The target was an S24 family peptidase from Erwiniaceae.

Target sequence: MGFPSPAQDYIEKSISLDELCISKPHATYFMKAGRNAPTVAIVEGALLVVDSSMTPSDGAVVCAIEEGELVLRRYVKRPVHGLAELEPPCRFTAITSEEEKRNEDQTVWGVVNWWLTPASASDLICVRV

Starting minibinder sequence: QKIIKLKEFEIDDDDYIAKEALEISSGGDIGYIFFYYPKKDVSKKEFKESKKKMKKLKKKLLQ

Computed backbone of the complex, before any changes:
Amino acid sequence: MGFPSPAQDYIEKSISLDELCISKPHATYFMKAGRNAPTVAIVEGALLVVDSSMTPSDGAVVCAIEEGELVLRRYVKRPVHGLAELEPPCRFTAITSEEEKRNEDQTVWGVVNWWLTPASASDLICVRV
Amino acid sequence: QKIIKLKEFEIDDDDYIAKEALEISSGGDIGYIFFYYPKKDVSKKEFKESKKKMKKLKKKLLQ
């Protein structure tokens, strides 16, 4: 009669970083930060977990496409809808309703849910991914 | 711009593994993009949609 309890089975499964960080695997993309963004504690080389199916909330860090480049921005809903640079001077670019409707996909590619910073200093000296 | 691309493959036991890497040169916020599919919870339809979305992204970045 000495079967393990359900709690014991749960403990043996333990923490999975995939389950923690990836809610929709088919919409999740992994990226590496190409430079520091210290205001949000992103260092160059950090692993970004990006969900392209999420609707960003006000203040979310997002990955957007601007003029053929993939960029990190702060998503802003109020007082004006748009994207701000993460770092000073935090330049702002408005998103019009027409851009959202008319296929001007300079809007959000995905929401950055997680960024994972390696603890080793050698990784911060540009160890190649 | 350098692109590192691992060949896409499908495992007989219903696991989907596709590994793709796009290195983006010079100084931007994003220096590297890679694709990794977990072994669970992704249907063939979802896998195809994800590939299409990645293909569209590559096209926008390489224009």
């Amino acid at each position: 009669m000495g079967f393990p309890s359900p709690a014991q089975d749960y403990i043996e499964k333990s923490i999975s970083l995939d389950e923690l960080c990836i809610s929709k695997p088919h919409a999740t993309y992994f990226m590496k930060a190409g430079r520091n963004a210290p205001t949000v504690a992103i260092v160059e080389g950090a692993l970004l977990v990006v969900d392209s199916s999420m609707t960003p909330s006000d203040g979310a860090v997002v990955c957007a496409i601007e003029e053929g480049e993939l960029v990190l921005r702060r998503y802003v809903k109020r007082p004006v809808h748009g994207l701000a640079e993460l770092e000073p001077p935090c330049r702002f670019t408005a998103i019009t309703s027409e851009e959202e409707k008319r296929n001007e996909d300079q809007t959000v590619w995905g929401v950055v849910n997680w960024w994972l910073t390696p603890a080793s200093a050698s990784d911060l000296i540009c160890v190649r991914v | 711009q350098k692109i590192i691309k691992l060949k896409e493959f499908e495992i007989d036991d219903d696991d989907y593994i596709a590994k793709e890497a796009l290195e983006i040169s010079s100084g931007g916020d994003i220096g590297y993009i890679f694709f990794y599919y977990p072994k669970k919870d992704v249907s063939k339809k979802e896998f195809k949609e994800s590939k299409k979305k990645m293909k569209k992204l590559k096209k926008k970045l390489l224009q």

Nothing here was measured: the structures were computed, and every effect on binding came from how a structure prediction model judged the interface.

The first mutant changed the binder's isoleucine 33 to valine and phenylalanine 34 to glutamate, and it was predicted to strengthen binding greatly. Both positions lay in the binder's third strand, which paired with a target strand. Val33 still touched the target's Met31 but no longer reached Leu70. Glu34 kept the backbone hydrogen bond to target Phe30 while giving up the ring's packing on Phe30 and Lys32. Nearby, binder Phe35 gained contact with target His26 and Thr28, so the strand may have settled more favorably. This mutant became the baseline, with neither substitution separately credited.

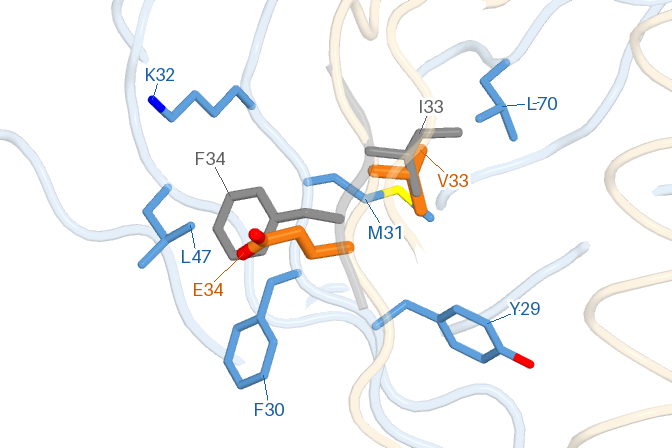
Isoleucine 33 to valine and phenylalanine 34 to glutamate by target Phe30, Met31, Lys32 and Leu70, with old side chains gray, new ones orange and target residues blue. Throughout, dashed lines are the polar contacts of just the one model drawn; the text follows the consensus of the predictions, so the two can differ.

Changing glutamate 34 to aspartate and leucine 61 to isoleucine made the binder much less likely to bind, by the model. Asp34 retained the backbone bond to target Phe30, while Ile61, in the binder's helix, touched target Leu70 but lost Glu69. Aspartate is a poor strand former and isoleucine suits helices less than leucine does, so either could have unsettled the fit. The baseline stayed.

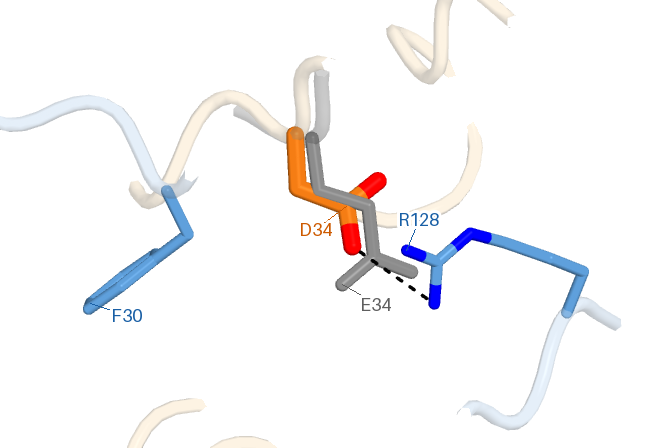
Glutamate 34 to aspartate, with target Phe30 and Arg128.

A mutant combining glycine 31 to leucine, leucine 57 to tyrosine and lysine 60 to glutamine underperformed badly in silico. Leu31, in the pairing strand, added contact with target Gly34. On the helix, Tyr57 and Gln60 both hydrogen-bonded to target Trp109, but Tyr57 traded the old leucine's packing on Ile65 and Leu70 for Tyr29. The new polar bonds may have been poor compensation for leaving that hydrophobic patch.

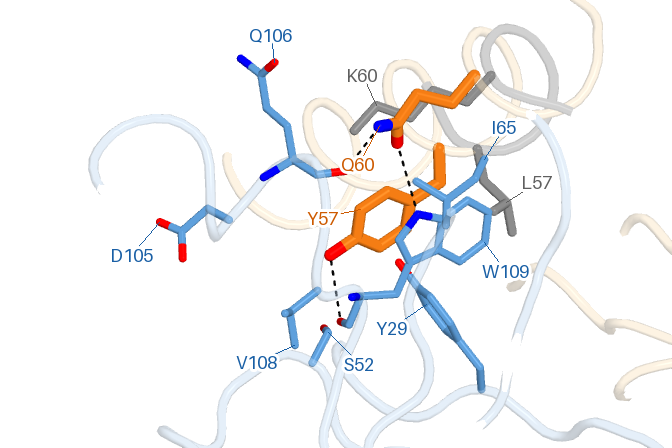
Leucine 57 to tyrosine and lysine 60 to glutamine near target Tyr29, Ile65, Gln106 and Trp109.

Tyrosine 32 to asparagine, together with valine 33 to alanine, was predicted to weaken binding sharply. Asn32 preserved both the backbone bond and the packing with target Lys32, but Ala33 only grazed target Phe30 and Met31. Lost cover over the methionine was one plausible cause; another was that both new residues favor strands less than the old ones.

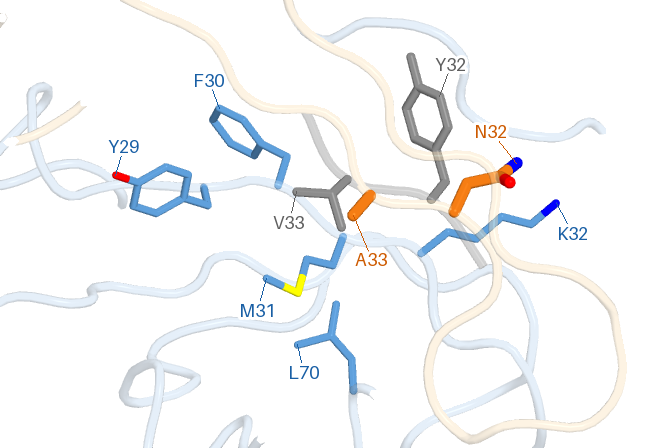
Tyrosine 32 to asparagine and valine 33 to alanine, facing target Phe30, Met31 and Lys32.

With valine 42 to alanine, leucine 57 to phenylalanine and leucine 61 to asparagine, the binder was far less likely to bind, by the model. It could not be placed reliably, so new contacts were unknown. In the baseline, Val42 had rested on target His26 from a loop, Leu57 on Ile65, Leu70 and Trp109, and Leu61 on Glu69 and Leu70. Shrinking one nonpolar anchor, enlarging another and making the third polar may have disrupted too much at once.

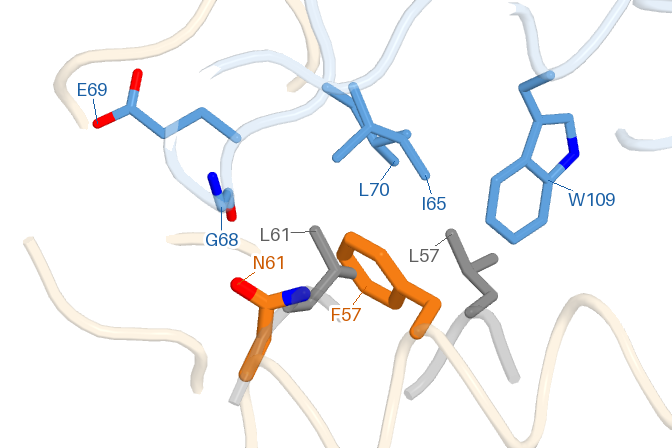
Leucine 57 to phenylalanine and leucine 61 to asparagine, with target Ile65, Glu69, Leu70 and Trp109.

The next mutant carried tyrosine 16 to histidine, isoleucine 30 to phenylalanine and valine 33 to leucine, and it underperformed the baseline by a wide margin in silico. Loop position 16 had hardly met the target anyway. Phe30, in the loop before the pairing strand, added target Leu48, Cys63 and Val71 to its partners, and Leu33 reached target Leu70. However, binder Phe35 and Pro38 both lost target His26, suggesting that extra bulk at one end of the strand displaced the other.

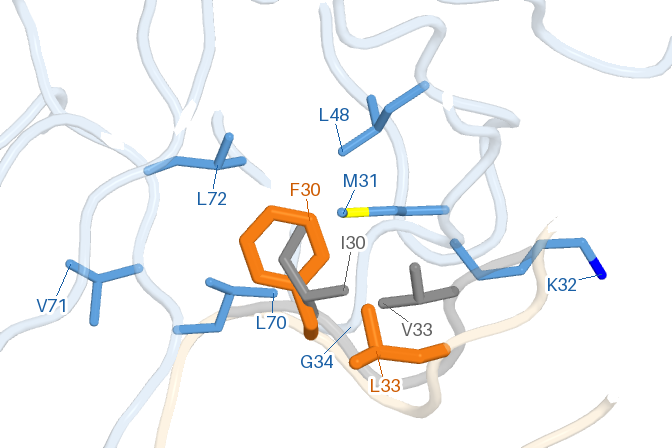
Isoleucine 30 to phenylalanine and valine 33 to leucine among target Met31, Leu48, Leu70 and Leu72.

Substituting lysine 53 to leucine and leucine 57 to arginine in the helix was predicted to weaken binding. Leu53 moved from the target's Trp109 to Asp105 and Gln106. Arg57 hydrogen-bonded to target Tyr29, Ser52 and the backbone around Trp109, but abandoned Ile65 and Leu70. As with tyrosine at this position, polar bonds apparently failed to replace the leucine's packing.

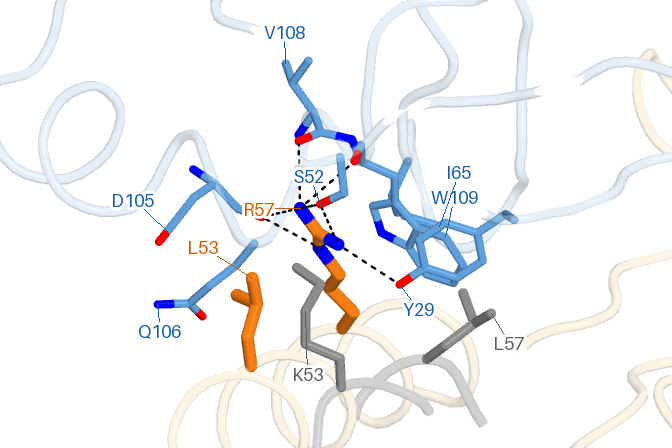
Lysine 53 to leucine and leucine 57 to arginine near target Tyr29, Ser52, Asp105, Gln106 and Trp109.

Aspartate 29 to arginine, glycine 31 to serine and valine 33 to phenylalanine left the binder much less likely to bind, by the model, which found no dependable arrangement for the complex. From its loop, binder Asp29 had formed salt bridges with target Arg35 and Arg73. Arginine would bring a like charge to that pair, a plausible source of repulsion, though the strand substitutions facing target Met31 and Lys32 could also have contributed.

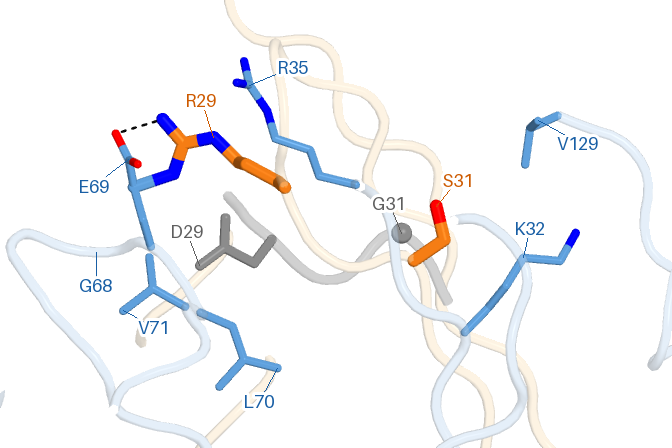
Aspartate 29 to arginine and glycine 31 to serine, with target Lys32, Arg35, Leu70 and Val71.

Isoleucine 24 to valine with lysine 56 to glutamate left predicted binding essentially unchanged. Ile24, in the second strand, had only brushed target Leu70, as helical Lys56 had brushed target Asp105, and neither replacement made lasting contact. Both seemed peripheral enough to tolerate change, even a charge reversal at 56. The baseline was kept.

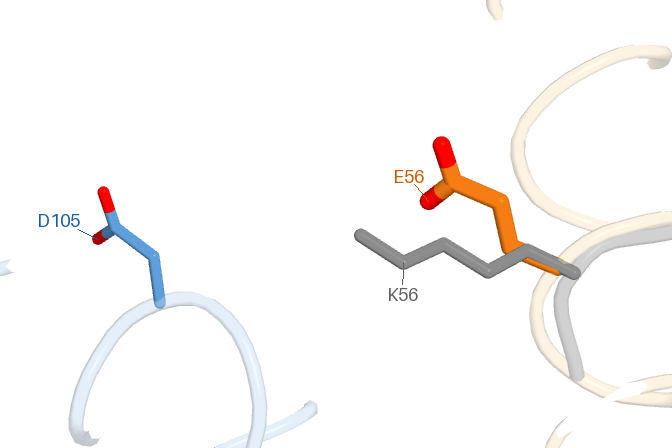
Lysine 56 to glutamate beside target Asp105.

The mutant pairing lysine 2 to tyrosine with aspartate 29 to arginine underperformed severely in silico, and its placement on the target was uncertain. Lys2, near the binder's amino terminus, had hydrogen-bonded to the backbone of target Gly68. Arg29 had now accompanied this result with different partner substitutions, which strengthened the suspicion that target Arg35 and Arg73 needed an acidic neighbor.

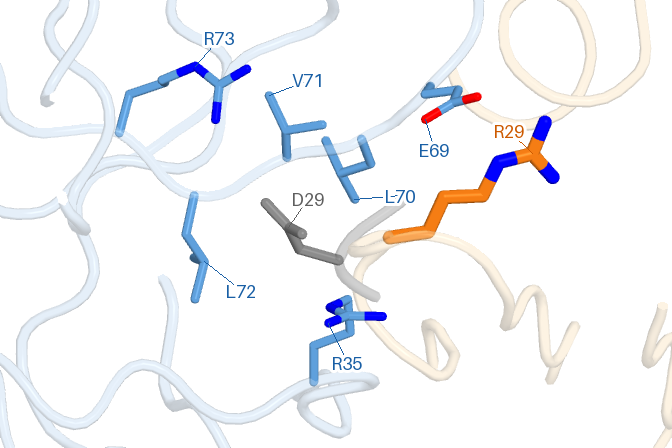
Aspartate 29 to arginine near target Arg35, Leu72 and Arg73.

Alanine 21 to threonine, glycine 31 to isoleucine and tyrosine 36 to threonine together outperformed the baseline in silico. Position 21, in the second strand, stayed clear of the target. Ile31 kept glycine's backbone bond to target Lys32 and added packing on Lys32 and Gly34, while Thr36 surrendered contact with target Phe30 and just skimmed Pro25. All three new side chains branch at the beta carbon, which favors strands, so a steadier sheet may have helped. The three were carried forward as the new baseline.

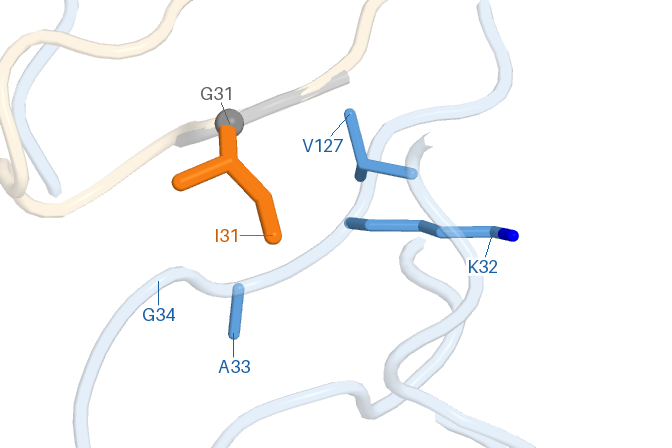
Glycine 31 to isoleucine alongside target Lys32, Ala33 and Gly34.

Changing lysine 5 to serine, phenylalanine 35 to asparagine and lysine 60 to arginine was predicted to weaken binding. Position 5, in the first strand, made no stable contact either way, and Arg60 added a hydrogen bond to the backbone of target Asp105. Asn35 retained target Tyr29 but lost His26 and Thr28, and binder Pro38 slipped off target Pro25 and His26. Removing the ring probably loosened this end of the strand.

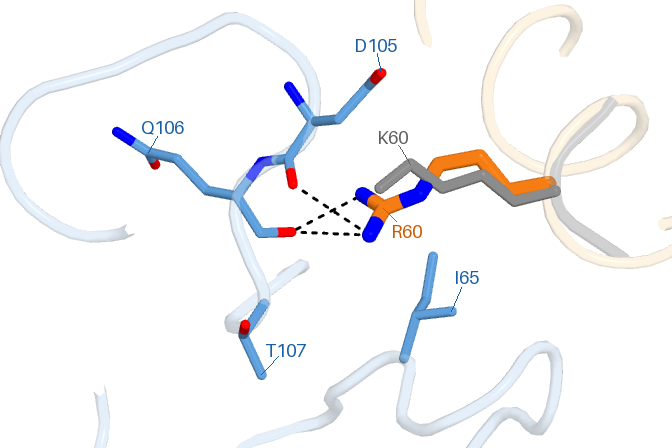
Lysine 60 to arginine near target Ile65, Asp105 and Gln106.

Tyrosine 32 to serine plus valine 33 to lysine made the binder far less likely to bind, by the model. Ser32 held the backbone bond to target Lys32 but no longer packed against it, and binder Ile31 lost that packing too. Lys33 lay against target Tyr29 and Met31, where a charge was probably less welcome than a compact nonpolar group.

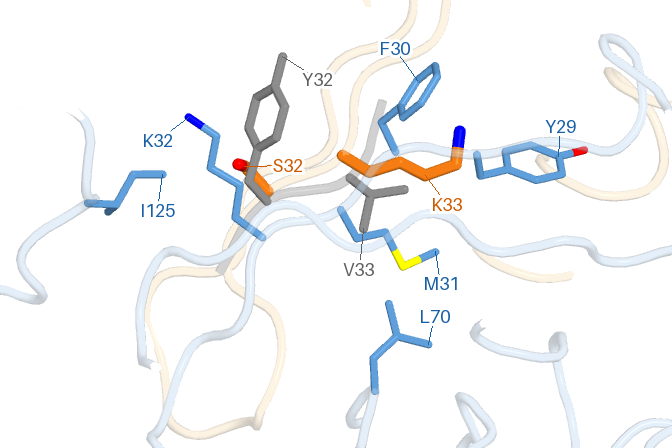
Tyrosine 32 to serine and valine 33 to lysine, facing target Tyr29, Met31 and Lys32.

A mutant with lysine 2 to isoleucine, proline 38 to valine and lysine 56 to asparagine underperformed markedly in silico. Ile2 lost the lysine's hold on target Gly68 and Glu69. Val38, in the pairing strand, barely reached target Pro25, whereas proline had packed on both Pro25 and His26. Position 56 remained marginal, so the other two substitutions were the likelier causes.

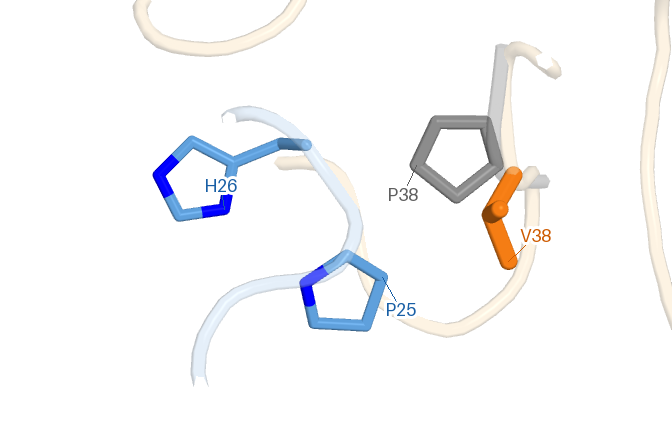
Proline 38 to valine beside target Pro25 and His26.

Two helix substitutions, glutamate 46 to asparagine and methionine 54 to isoleucine, were predicted to weaken binding. Asn46 still touched target His26 and Ile54 packed more firmly on target Tyr29, although binder Val42 lost His26. These contacts explained little; the lower helix propensity of both new residues may have mattered.

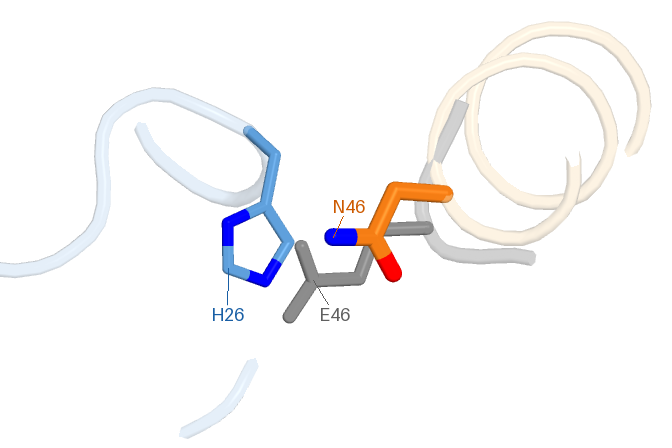
Glutamate 46 to asparagine next to target His26.

With isoleucine 31 to serine, tyrosine 32 to valine and valine 33 to isoleucine, the binder was less likely to bind, by the model. Val32 kept the tyrosine's contacts with target Lys32, and Ile33 regained target Leu70. Ser31 added a hydrogen bond to the backbone of target Lys32 but shed the packing on Lys32 and Gly34, possibly the costlier change.

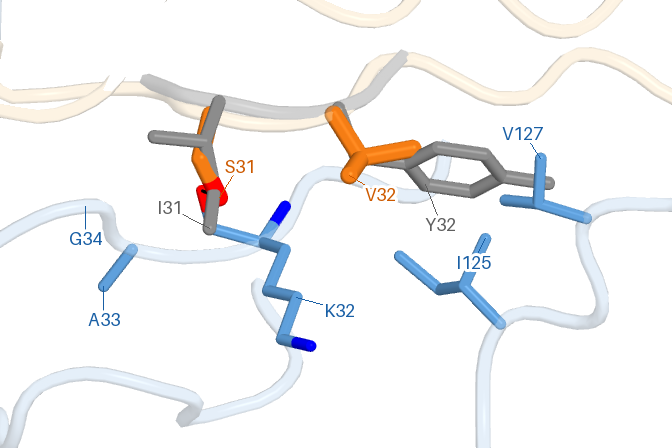
Isoleucine 31 to serine and tyrosine 32 to valine along target Lys32, Ala33 and Gly34.

Aspartate 29 to phenylalanine with isoleucine 30 to valine was predicted to weaken binding drastically, and no trustworthy complex emerged. Phenylalanine could not form the salt bridges to target Arg35 and Arg73, and valine offered less surface where isoleucine had met target Met31, Leu70 and Leu72. Since a neutral residue at 29 fared like a positive one, losing the acid may have been the common problem.

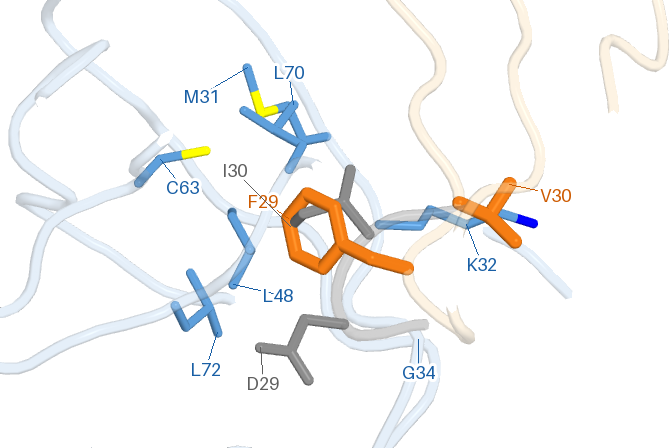
Aspartate 29 to phenylalanine and isoleucine 30 to valine near target Met31, Gly34, Leu70 and Leu72.

The best design overall carried Thr21, Ile31, Val33, Glu34 and Thr36. It far outperformed the starting binder in silico, and its interface was predicted with confidence.

Final sequence: QKIIKLKEFEIDDDDYIAKETLEISSGGDIIYVEFTYPKKDVSKKEFKESKKKMKKLKKKLLQ

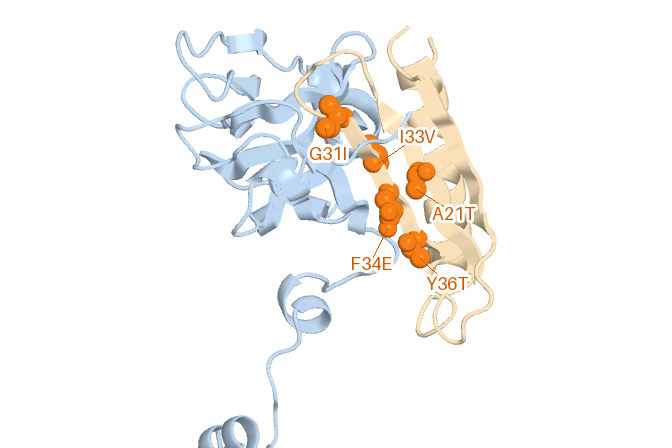
The whole final complex, with the target pale blue, the binder pale orange and side chains that differ from the start as orange spheres.

The predictions favored a binder strand paired through its backbone with target Phe30 and Lys32, carrying isoleucine at 31, tyrosine at 32, a compact valine at 33 and glutamate at 34. Ahead of that strand, they favored aspartate at 29 for target Arg35 and Arg73, and isoleucine at 30 for Met31, Leu70 and Leu72. Beyond it, binder Phe35, Pro38 and Val42 covered the region around target His26. On the helix, leucines at 57 and 61 suited the surface around target Leu70 and Trp109, while binder Lys2 secured the edge at target Gly68.

Because substitutions always came in groups, these preferences remained inferences. The predictions argued against removing the acid at 29, adding bulk at 30, putting small polar residues in place of the side chains at 31, 32 or 35, and trading the packing of binder Leu57 for hydrogen bonds.